# Designing an antibody against TsaE

The target is the tRNA threonylcarbamoyladenosine biosynthesis protein TsaE from Alkalispirochaeta.

Target sequence: MIITLQGDLGAGKSVFARALGRALGVEEPMPSPTFSLVHEYQGRLPLLHIDLYRLSGEDEFDLLGLEEAMEGAATLVEWPERAPRLLEEAAVRVTITIASQAPHPHDQIRTITIE

Starting antibody Fv, numbered sequentially along each chain: VH: EVKLVESGGGLVKPGGSLKLSCAASGFSFKYDTMSWVRQSPEKRLEWVAEVLPNGGITYYPDTVTGRFTISRDNAKNILYLEMSSLRSEDTAMYYCTRWGKDEDSGTLFNYWGQGTLVTVSA VL: DILLTQSPASLSASVGETVTITCRASENIYSPFAWYQQKQGKSPQLLVYNEDDLAEGVPSRFSGSGSDTQFSLKINTLQPEDFGTYYCQHFSISTSTFGGGTKLEIK

Computed backbone of the complex, before any changes:
């Protein structure tokens, strides 16, 4: 199952990712995978947490060779815009945006769209 | 315990070749991003090669493209840097670096080895 | 091809002072971003990643901040072990770039 997660810096993607992990029984901290690209966890299901920010495009995603690992896991993909076919294949697409009218970040309203 | 140990440095004449090794222990290599970063005598840091998980994707800056090749052997936990057509400006301490997640604690880590010195001199 | 300019290149300060080191990008950048400390004769060590996440074992007197083109590392109440050289690094599509370094010396 592929879940894509879109949102600008500071929109709350990491909070969403940790909440999903908690719901699946992952008790580890879930640091951003931007630097290493792929983090594996074991909850009620295996969970792959992937950030595609540093990839140049879809061909590079294919070269990561993750197909076998993804078949048995929930797969959370940040920055899915780098691999548009993942958006088409996603079972769930999550978008988080800042819709705040407040001057301070902690008062900002987030909109979560689930498709 | 994560450990990175570089080797293979030495003195080489311009135009020569060297192959550096970085032995990693403590973790599976499989999903870690590995890099080579060099530090010049002037203490400037420059990233010179990166290999993404599974080894299918490699990146290089223009300063070394066509001369340096990064590769990884996940079965042996060894990272390599093959360098050819070496120039005096390639003189530097070469560090192996690694970004990954600790399987037990789940914390993010970034490790550097001690470095191996490459000197390119006539 | 993003350039990172660190300032100051060199800084003298006393134990107990608070200092700020700046890294400026040639264009607006998105995280990921990292700060490193390098002590004499040692390899660099991660201090801060992204905006303000401390690496494991790093004291809370270190903090990062910034966005767009300007990023800062702040060290509150300097300790003797904080003297050394500090580097910033930005990661982009297919590449990464280091700043030129800031040497922090005891006054």
């Amino acid at each position: 199952m592929i879940i894509t997660l879109q949102g600008d810096l500071g929109a709350g993607k990491s909070v969403f990712a940790r909440a999903l992990g908690r719901a699946l029984g992952v008790e580890e901290p879930m640091p951003s995978p931007t630097f290493s690209l792929v983090h594996e966890y074991q909850g009620r299901l295996p969970l792959l947490h992937i950030d595609l920010y540093r990839l140049s495009g879809e061909d590079e995603f294919d070269l990561l060779g993750l197909e076998e690992a993804m078949e048995g896991a929930a797969t959370l993909v940040e920055w899915p815009e780098r691999a548009p076919r993942l958006l088409e294949e996603a079972a769930v697409r999550v978008t988080i945006t800042i819709a705040s009218q407040a001057p301070h970040p902690h008062d900002q309203i987030r909109t979560i769209t689930i498709e | 315990e994560v450990k990175l140990v570089e080797s293979g440095g030495g003195l080489v004449k311009p135009g020569g070749s060297l192959k550096l090794s970085c032995a990693a222990s403590g973790f599976s290599f499989k999903y870690d991003t590995m890099s080579w970063v060099r530090q010049s005598p002037e203490k400037r840091l420059e990233w010179v090669a990166e290999v993404l998980p599974n080894g299918g994707i490699t990146y290089y800056p223009d300063t070394v493209t066509g001369r340096f090749t990064i590769s990884r052997d996940n079965a042996k936990n060894i990272l390599y840097l093959e360098m050819s057509s070496l120039r005096s400006e390639d003189t530097a301490m070469y560090y192996c670096t690694r970004w990954g997640k600790d399987e037990d604690s789940g914390t993010l880590f970034n490790y550097w080895g001690q470095g191996t010195l490459v000197t390119v001199s006539a | 091809d993003i350039l990172l300019t660190q300032s100051p290149a060199s800084l003298s300060a006393s134990v107990g002072e608070t200092v700020t080191i700046t890294c400026r990008a040639s264009e607006n950048i998105y995280s990921p971003f990292a700060w490193y400390q390098q002590k004499q004769g040692k390899s660099p060590q991660l201090l801060v990643y992204n905006e303000d996440d401390l690496a494991e074992g790093v004291p809370s007197r270190f903090s990062g901040s910034g966005s767009d083109t300007q990023f800062s590392l702040k060290i509150n109440t300097l300790q003797p072990e904080d003297f050394g050289t500090y580097y910033c690094q930005h990661f982009s599509i297919s590449t990464s770039t280091f700043g030129g370094g800031t040497k922090l010396e005891i006054k």

Every structure and binding outcome here is a computer prediction, not a measurement.

## CDR-H3 and the surrounding loops

Q: Heavy-chain Lys101 forms a salt bridge with target Glu28, packs against His39 and Tyr41, and hydrogen-bonds to the Glu40 backbone. Light-chain Pro32 and Phe91 flank target Phe35. What follows from heavy-chain K101Q with light-chain P32V and F91L?

A: The design is predicted to bind more weakly than the start, which remains the reference. The pose changes, and Gln101 hydrogen-bonds to target Ser32 and Thr34 instead. Losing the charged anchor may contribute, but the swaps are not separated.

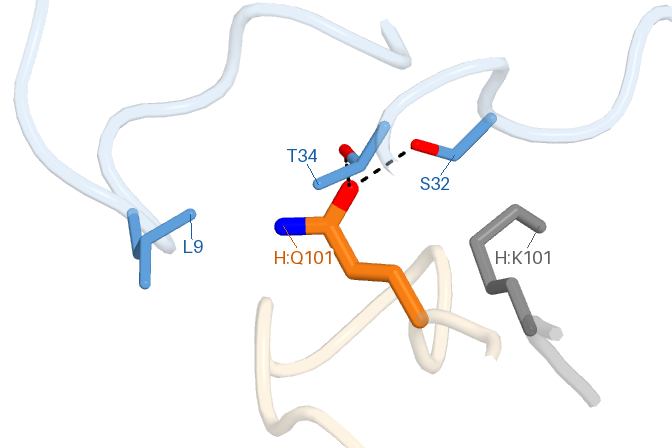
Heavy-chain K101Q near target Leu9, Ser32 and Thr34, with the old binder laid onto the new pose, the old side chain gray, the new one orange and the target blue. Each close-up shows one of several predicted models, with close polar atoms joined by dashes; the text follows the consensus of the predictions, so the two can differ.

Q: Heavy-chain Ile57 lies against the target helix at Glu60, Leu63 and Leu64, while heavy-chain Ser105 grazes target Pro29 and light-chain Phe33 grazes Phe35. What about heavy-chain I57V and S105P with light-chain F33L?

A: Predicted binding is essentially unchanged, so the reference stays. The shorter Val57 no longer reaches target Leu64, but heavy-chain Pro53 picks up target Leu37. Small losses and gains may cancel.

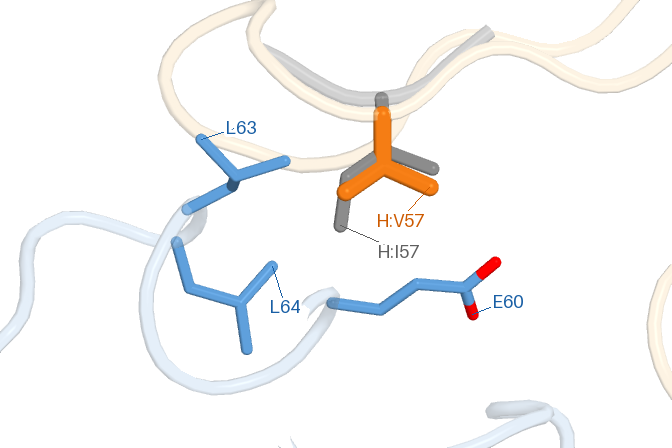
Heavy-chain I57V beside target Glu60, Leu63 and Leu64.

Q: In the heavy chain, Thr33 hydrogen-bonds to the target Ser36 backbone, Gly106 skirts the target loop around Pro29, and Leu108 rests on target Pro31. How do T33M, G106M and L108Y fare?

A: They are predicted to impair binding severely and are dropped. No reliable pose emerges. All three add bulk, and methionine lacks threonine's hydroxyl, so crowding or a lost hydrogen bond could be responsible.

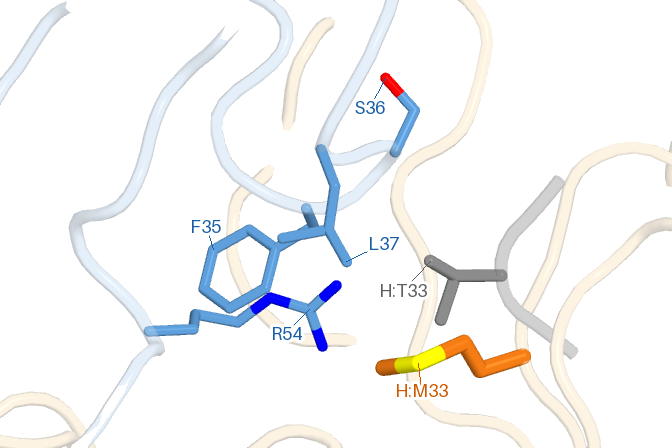
Heavy-chain T33M with target Phe35, Ser36, Leu37 and Arg54.

## Around target Phe35 and Tyr53

Q: In the light chain, Tyr30 contacts target Leu9, Tyr53 and Trp79, framework Tyr49 meets target Phe35, and Ser92 brushes target Tyr53 and Arg54. What do Y30L, Y49L and S92K do?

A: Weaker binding is predicted, and the reference stands. Lys92 gains a salt bridge to target Glu60, but the pose shifts. Leu30 moves to target Ser56, and CDR-H2 loses packing on Leu63 and Leu64. The new charge pair apparently cannot repay the lost hydrophobic contact.

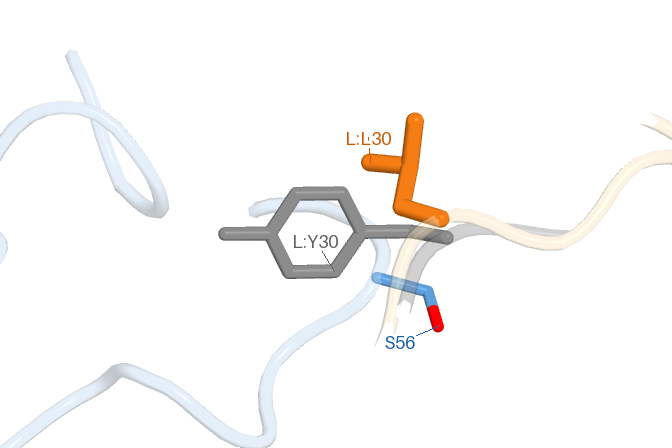
Light-chain Y30L and target Ser56, with the old binder laid onto the new pose.

Q: Heavy-chain Gly56 only skims target Leu63. Light-chain Tyr49 and Phe91 both touch target Phe35, with Phe91 also against Arg54. What comes of heavy-chain G56Y with light-chain Y49W and F91Y?

A: This set is predicted to impair binding and is not kept. Trp49 extends to target Pro31 and Ser32, and Tyr91 retains its partners. However, light-chain Ser94 loses its backbone hydrogen bond to target Arg54, and heavy-chain Ile57 leaves Leu64. The added bulk may displace neighbors.

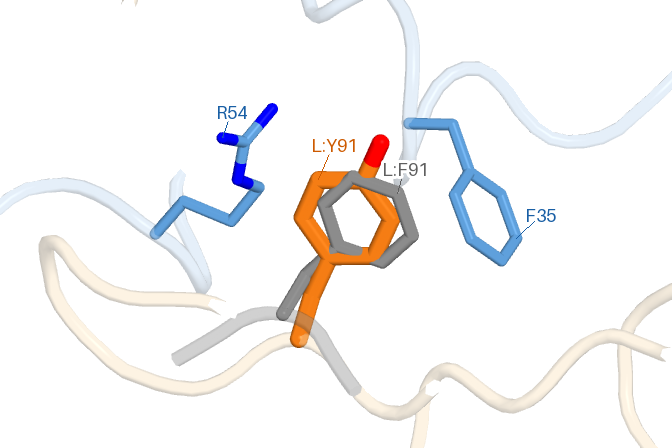
Light-chain F91Y beside target Phe35 and Arg54.

Q: Heavy-chain Lys101 links target Glu28 to the His39 strand, heavy-chain Leu108 sits on target Pro31, and light-chain Thr95 grazes target Arg54. What about heavy-chain K101T and L108F with light-chain T95S?

A: The design is predicted to bind far more weakly and is discarded. Without a trustworthy pose the cause is uncertain, though threonine has neither lysine's reach nor its charge.

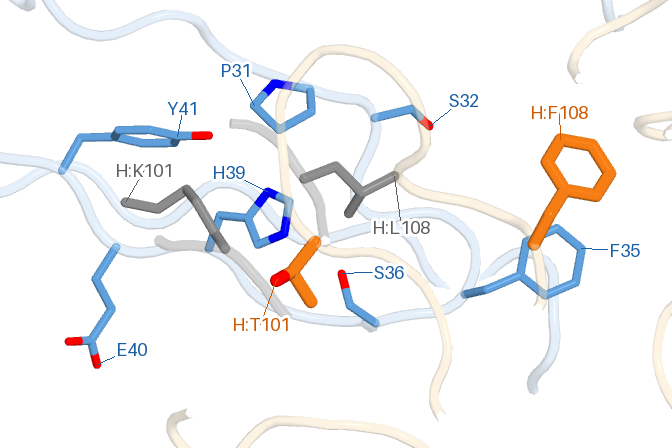
Heavy-chain K101T and L108F with target Pro31, His39, Glu40 and Tyr41.

Q: Light-chain Pro32, in CDR-L1, nestles against target Thr34, Phe35 and Tyr53. What does P32V do alone?

A: It is predicted to improve binding, and this design becomes the reference. Val32 touches the same residues, so the contacts do not explain the gain. Valine may fit the aromatic patch better or free the loop from proline's constraint. Either way, this swap alone is unlikely to explain the first design's decline.

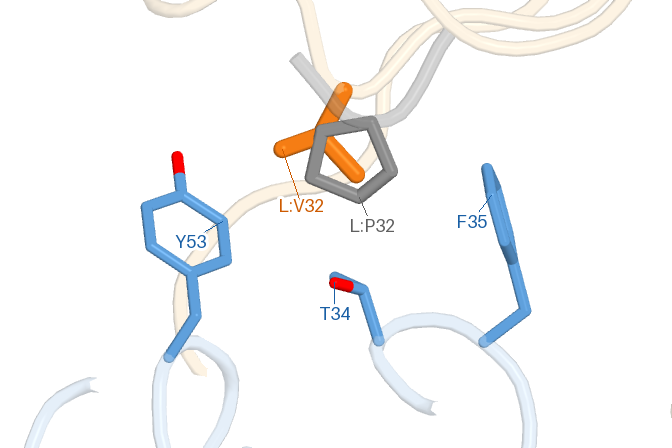
Light-chain P32V against target Thr34, Phe35 and Tyr53.

## CDR-H2, CDR-H3 and the target strand

Q: In the heavy chain, Pro53 lightly touches target Ser36 and Leu64, Lys101 pairs with target Glu28, and Asp104 has no lasting contact. How do P53L, K101Q and D104S compare with the reference?

A: Predicted binding is about the same, and the swaps are not adopted. Leu53 packs against target Val38 and Leu64. Gln101 keeps target His39 and the Glu40 backbone but loses the salt bridge. New hydrophobic packing may offset that loss.

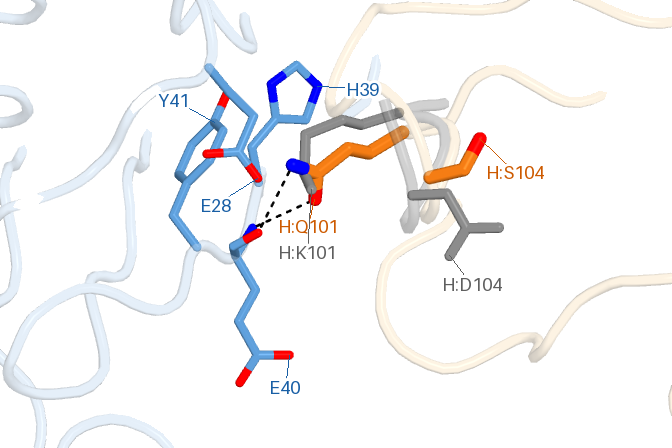
Heavy-chain K101Q and D104S with target Glu28, His39, Glu40 and Tyr41.

Q: Heavy-chain Lys101 holds target Glu28, light-chain Ser31 grazes target Leu9, and light-chain Phe91 meets target Phe35. What happens with heavy-chain K101Q plus light-chain S31N and F91L?

A: Predicted binding weakens sharply, so the reference is retained. No dependable pose is found. K101Q and F91L also appeared together in the first design, hinting that this pairing is poorly tolerated.

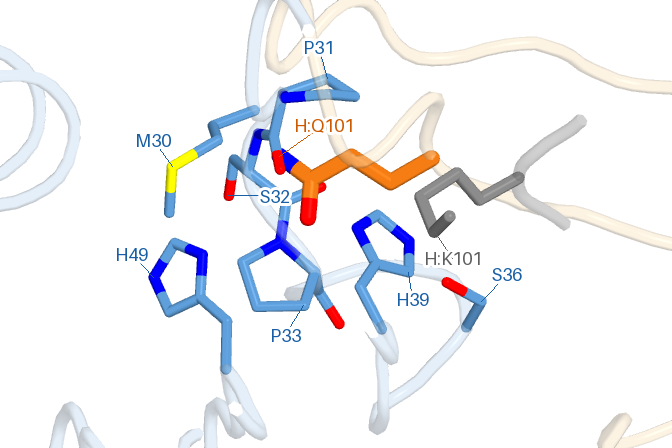
Heavy-chain K101Q near target Pro31, Ser32 and His39, with the variant laid onto the earlier pose.

Q: Heavy-chain Trp99 covers target Phe35 and Ser36, heavy-chain Ser105 brushes target Pro29, and light-chain Ile93 contacts target Ser56 and Arg82. What about heavy-chain W99I and S105P with light-chain I93L?

A: The design is predicted to bind much more weakly and is set aside. Its pose is unresolved. S105P appeared earlier in a neutral design, so suspicion falls more on removing the broad tryptophan ring or reshaping light-chain position 93.

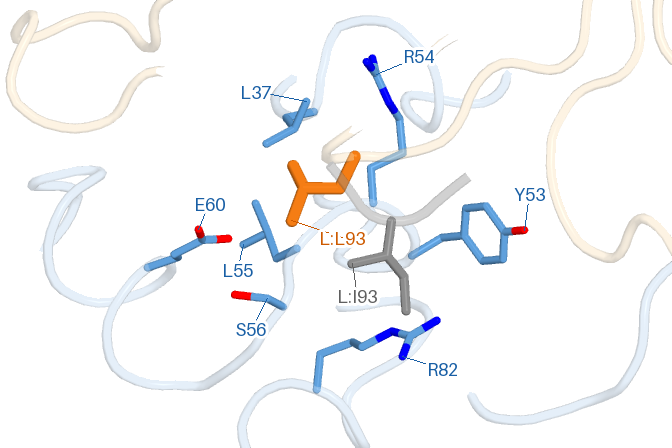
Light-chain I93L near target Arg54, Ser56 and Arg82, with the variant laid onto the earlier pose.

Q: Heavy-chain Pro53 skims target Ser36 and Leu64, and heavy-chain Asn54 hydrogen-bonds to the target Leu63 backbone and touches Leu64. Light-chain Ser31 grazes target Leu9. What do heavy-chain P53L and N54I with light-chain S31N bring?

A: Tighter binding is predicted, and all three swaps enter the reference. Leu53 again packs against target Val38 and Leu64, this time with heavy-chain Lys101 intact. Ile54 and Asn31 make only slight contact, while light-chain Phe91 gains a backbone hydrogen bond to target Tyr53. Leucine filling a hydrophobic patch is a plausible cause, though it is not isolated.

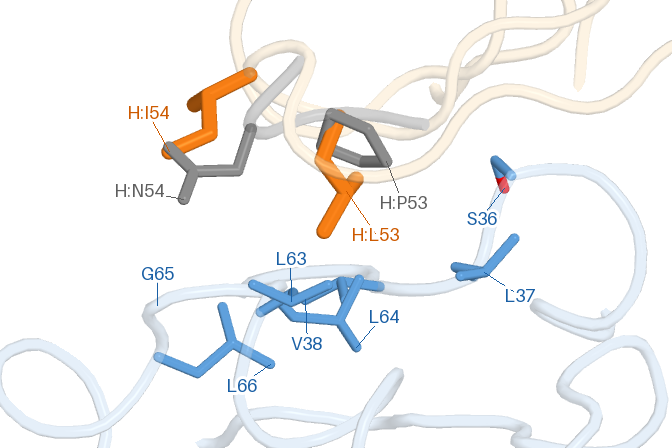
Heavy-chain P53L and N54I beside target Leu37, Val38, Leu63 and Leu64.

Q: Heavy-chain Glu103, in CDR-H3, has only marginal contact with target Glu28. What does E103Y change?

A: It is predicted to leave binding much as it was, and the reference stays. Tyr103 packs against target Glu40 and hydrogen-bonds to its backbone. These additions may be too peripheral to matter.

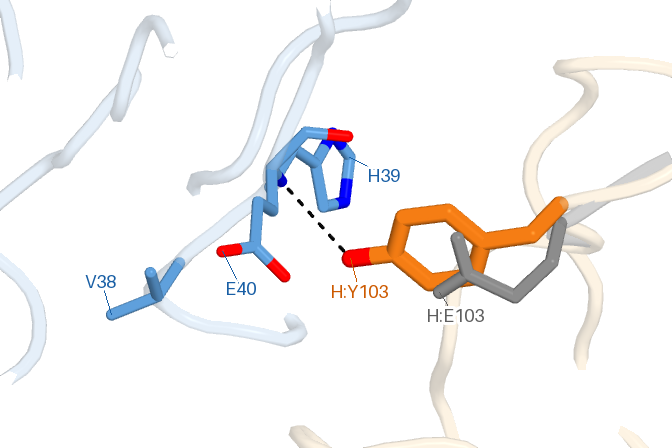
Heavy-chain E103Y with target Val38, His39 and Glu40.

Q: Heavy-chain Lys101 still spans target Glu28, His39, Glu40 and Tyr41. What does reversing its charge with K101E do?

A: This swap is predicted to impair binding and is not carried forward. Glu101 keeps only target His39. Heavy-chain Leu53, Trp99 and Leu108 lose target Val38, Ser36 and Pro31, respectively. An acid between the target's Glu28 and Glu40 is probably repelled, loosening nearby packing.

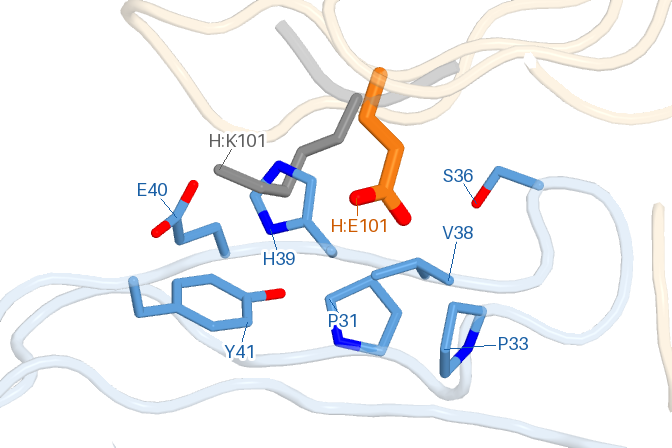
Heavy-chain K101E with target Val38, His39, Glu40 and Tyr41.

Q: Heavy-chain Lys101 pairs with target Glu28, which heavy-chain Glu103 grazes. Light-chain Phe91 contacts target Phe35, Tyr53 and Arg54. How do heavy-chain K101Q and E103Y fare with light-chain F91L?

A: The model predicts far weaker binding, and the reference is unchanged. No credible pose forms. Since E103Y alone is neutral, the recurring combination of K101Q and F91L is the likelier cause.

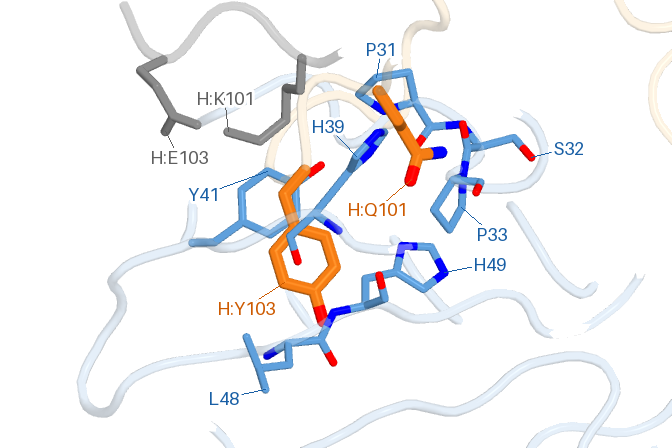
Heavy-chain E103Y and K101Q near target Pro31, His39 and Tyr41, with the variant laid onto the earlier pose.

## The central loops and the target helix

Q: Heavy-chain Ile54 brushes target Leu64, and light-chain Phe33 brushes target Phe35. Light-chain Phe91 lies against target Phe35 and Arg54, with a backbone hydrogen bond to Tyr53. What about heavy-chain I54R with light-chain F33Y and F91L?

A: The design is predicted to bind more tightly and becomes the reference. Leu91 keeps the old contacts and adds target Thr34. Heavy-chain Arg54 makes no stable contact and Tyr33 remains marginal, while heavy-chain Leu53 gains target Leu37. The interface may settle more snugly, though no single swap can be credited. Evidently F91L can be accommodated here, with heavy-chain Lys101 present.

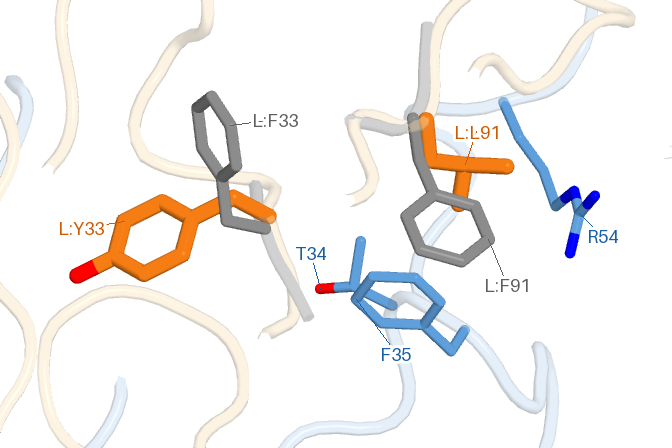
Light-chain F91L and F33Y beside target Thr34, Phe35 and Arg54.

Q: Heavy-chain Lys30 forms a salt bridge with target Glu40, heavy-chain Ile57 covers target Glu60, Leu63 and Leu64, and light-chain Tyr30 meets target Tyr53 and Trp79. What follows from heavy-chain K30H and I57M with light-chain Y30D?

A: These swaps are predicted to impair binding and are left out. His30 trades the salt bridge for a hydrogen bond, Met57 keeps only target Glu60, and Asp30 hydrogen-bonds to target Tyr53 but loses Trp79. The new polar contacts seem not to replace the lost charge pairing and packing.

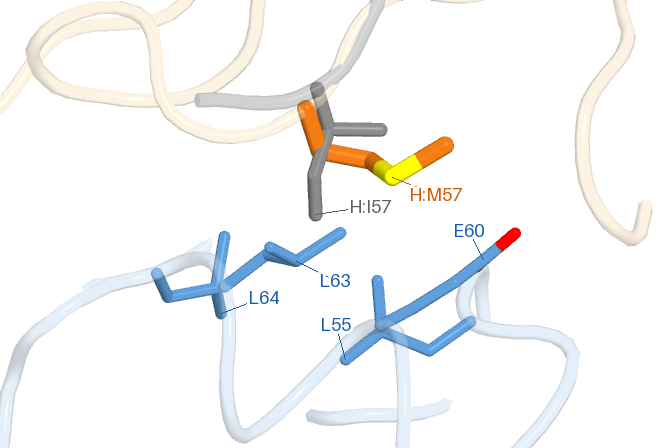
Heavy-chain I57M near target Leu55, Glu60, Leu63 and Leu64.

Q: Heavy-chain Gly100 skims target Ser36, heavy-chain Lys101 bridges target Glu28 and the strand, and light-chain Ser92 grazes target Tyr53 and Arg54. What do heavy-chain G100Q and K101N with light-chain S92T do?

A: Much weaker binding is predicted, so the reference holds. Asn101 retains only target His39, Gln100 finds no steady partner, and light-chain Leu91 loses its hydrogen bond to target Tyr53. Asparagine is short and uncharged, and replacing glycine may also strain CDR-H3.

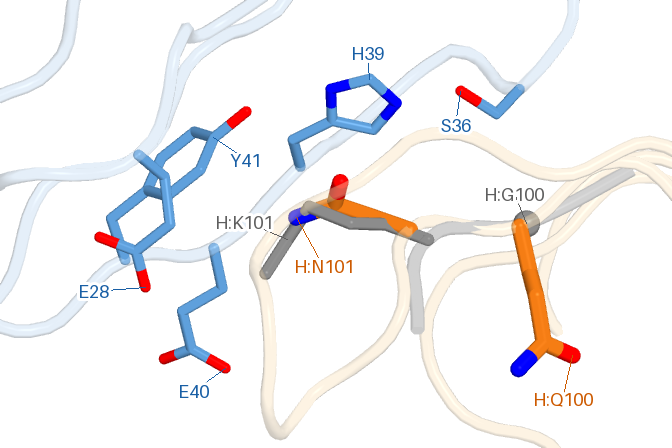
Heavy-chain K101N and G100Q with target Glu28, Ser36, His39, Glu40 and Tyr41.

## The whole interface

The best design carries heavy-chain P53L and N54R with light-chain S31N, P32V, F33Y and F91L. It is predicted to bind far more tightly than the start, with a confidently modelled interface.

Final sequence: VH: EVKLVESGGGLVKPGGSLKLSCAASGFSFKYDTMSWVRQSPEKRLEWVAEVLLRGGITYYPDTVTGRFTISRDNAKNILYLEMSSLRSEDTAMYYCTRWGKDEDSGTLFNYWGQGTLVTVSA VL: DILLTQSPASLSASVGETVTITCRASENIYNVYAWYQQKQGKSPQLLVYNEDDLAEGVPSRFSGSGSDTQFSLKINTLQPEDFGTYYCQHLSISTSTFGGGTKLEIK

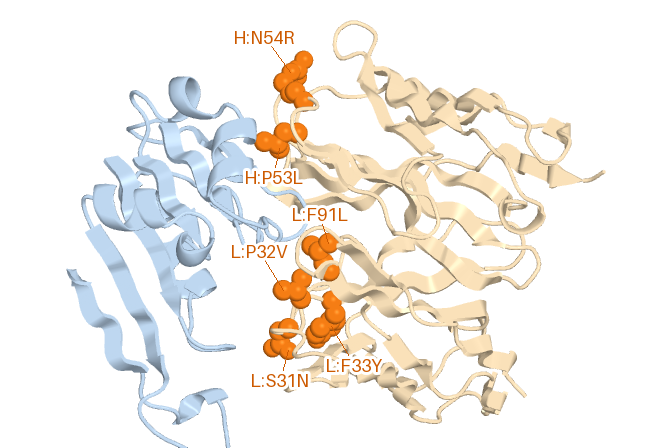
The final complex, with the target pale blue, the binder pale orange and side chains that differ from the start as orange spheres.

At the target's acidic edge, the predictions favor long, positive side chains: heavy-chain Lys101 for Glu28 and heavy-chain Lys30 for Glu40. No design that replaces Lys101 comes out ahead.

Around target Phe35, they favor aliphatic light-chain Val32 and Leu91 alongside aromatic heavy-chain Trp99, with light-chain Tyr30 against target Tyr53 and Trp79. Target Leu37, Val38, Leu63 and Leu64 suit branched hydrophobic residues, supplied by heavy-chain Leu52, Leu53 and Ile57.

Polar contacts complete the modelled interface. Heavy-chain Thr33, Glu50 and Tyr59 engage the target's Ser36 backbone, Arg54 and Glu60, respectively, though none is varied alone.

The predictions argue against an acid at heavy-chain position 101 and against combining heavy-chain K101Q with light-chain F91L. On evidence from combined swaps only, they also disfavor extra bulk at heavy-chain positions 33 and 108 and removing the rings of heavy-chain Trp99 or light-chain Tyr30.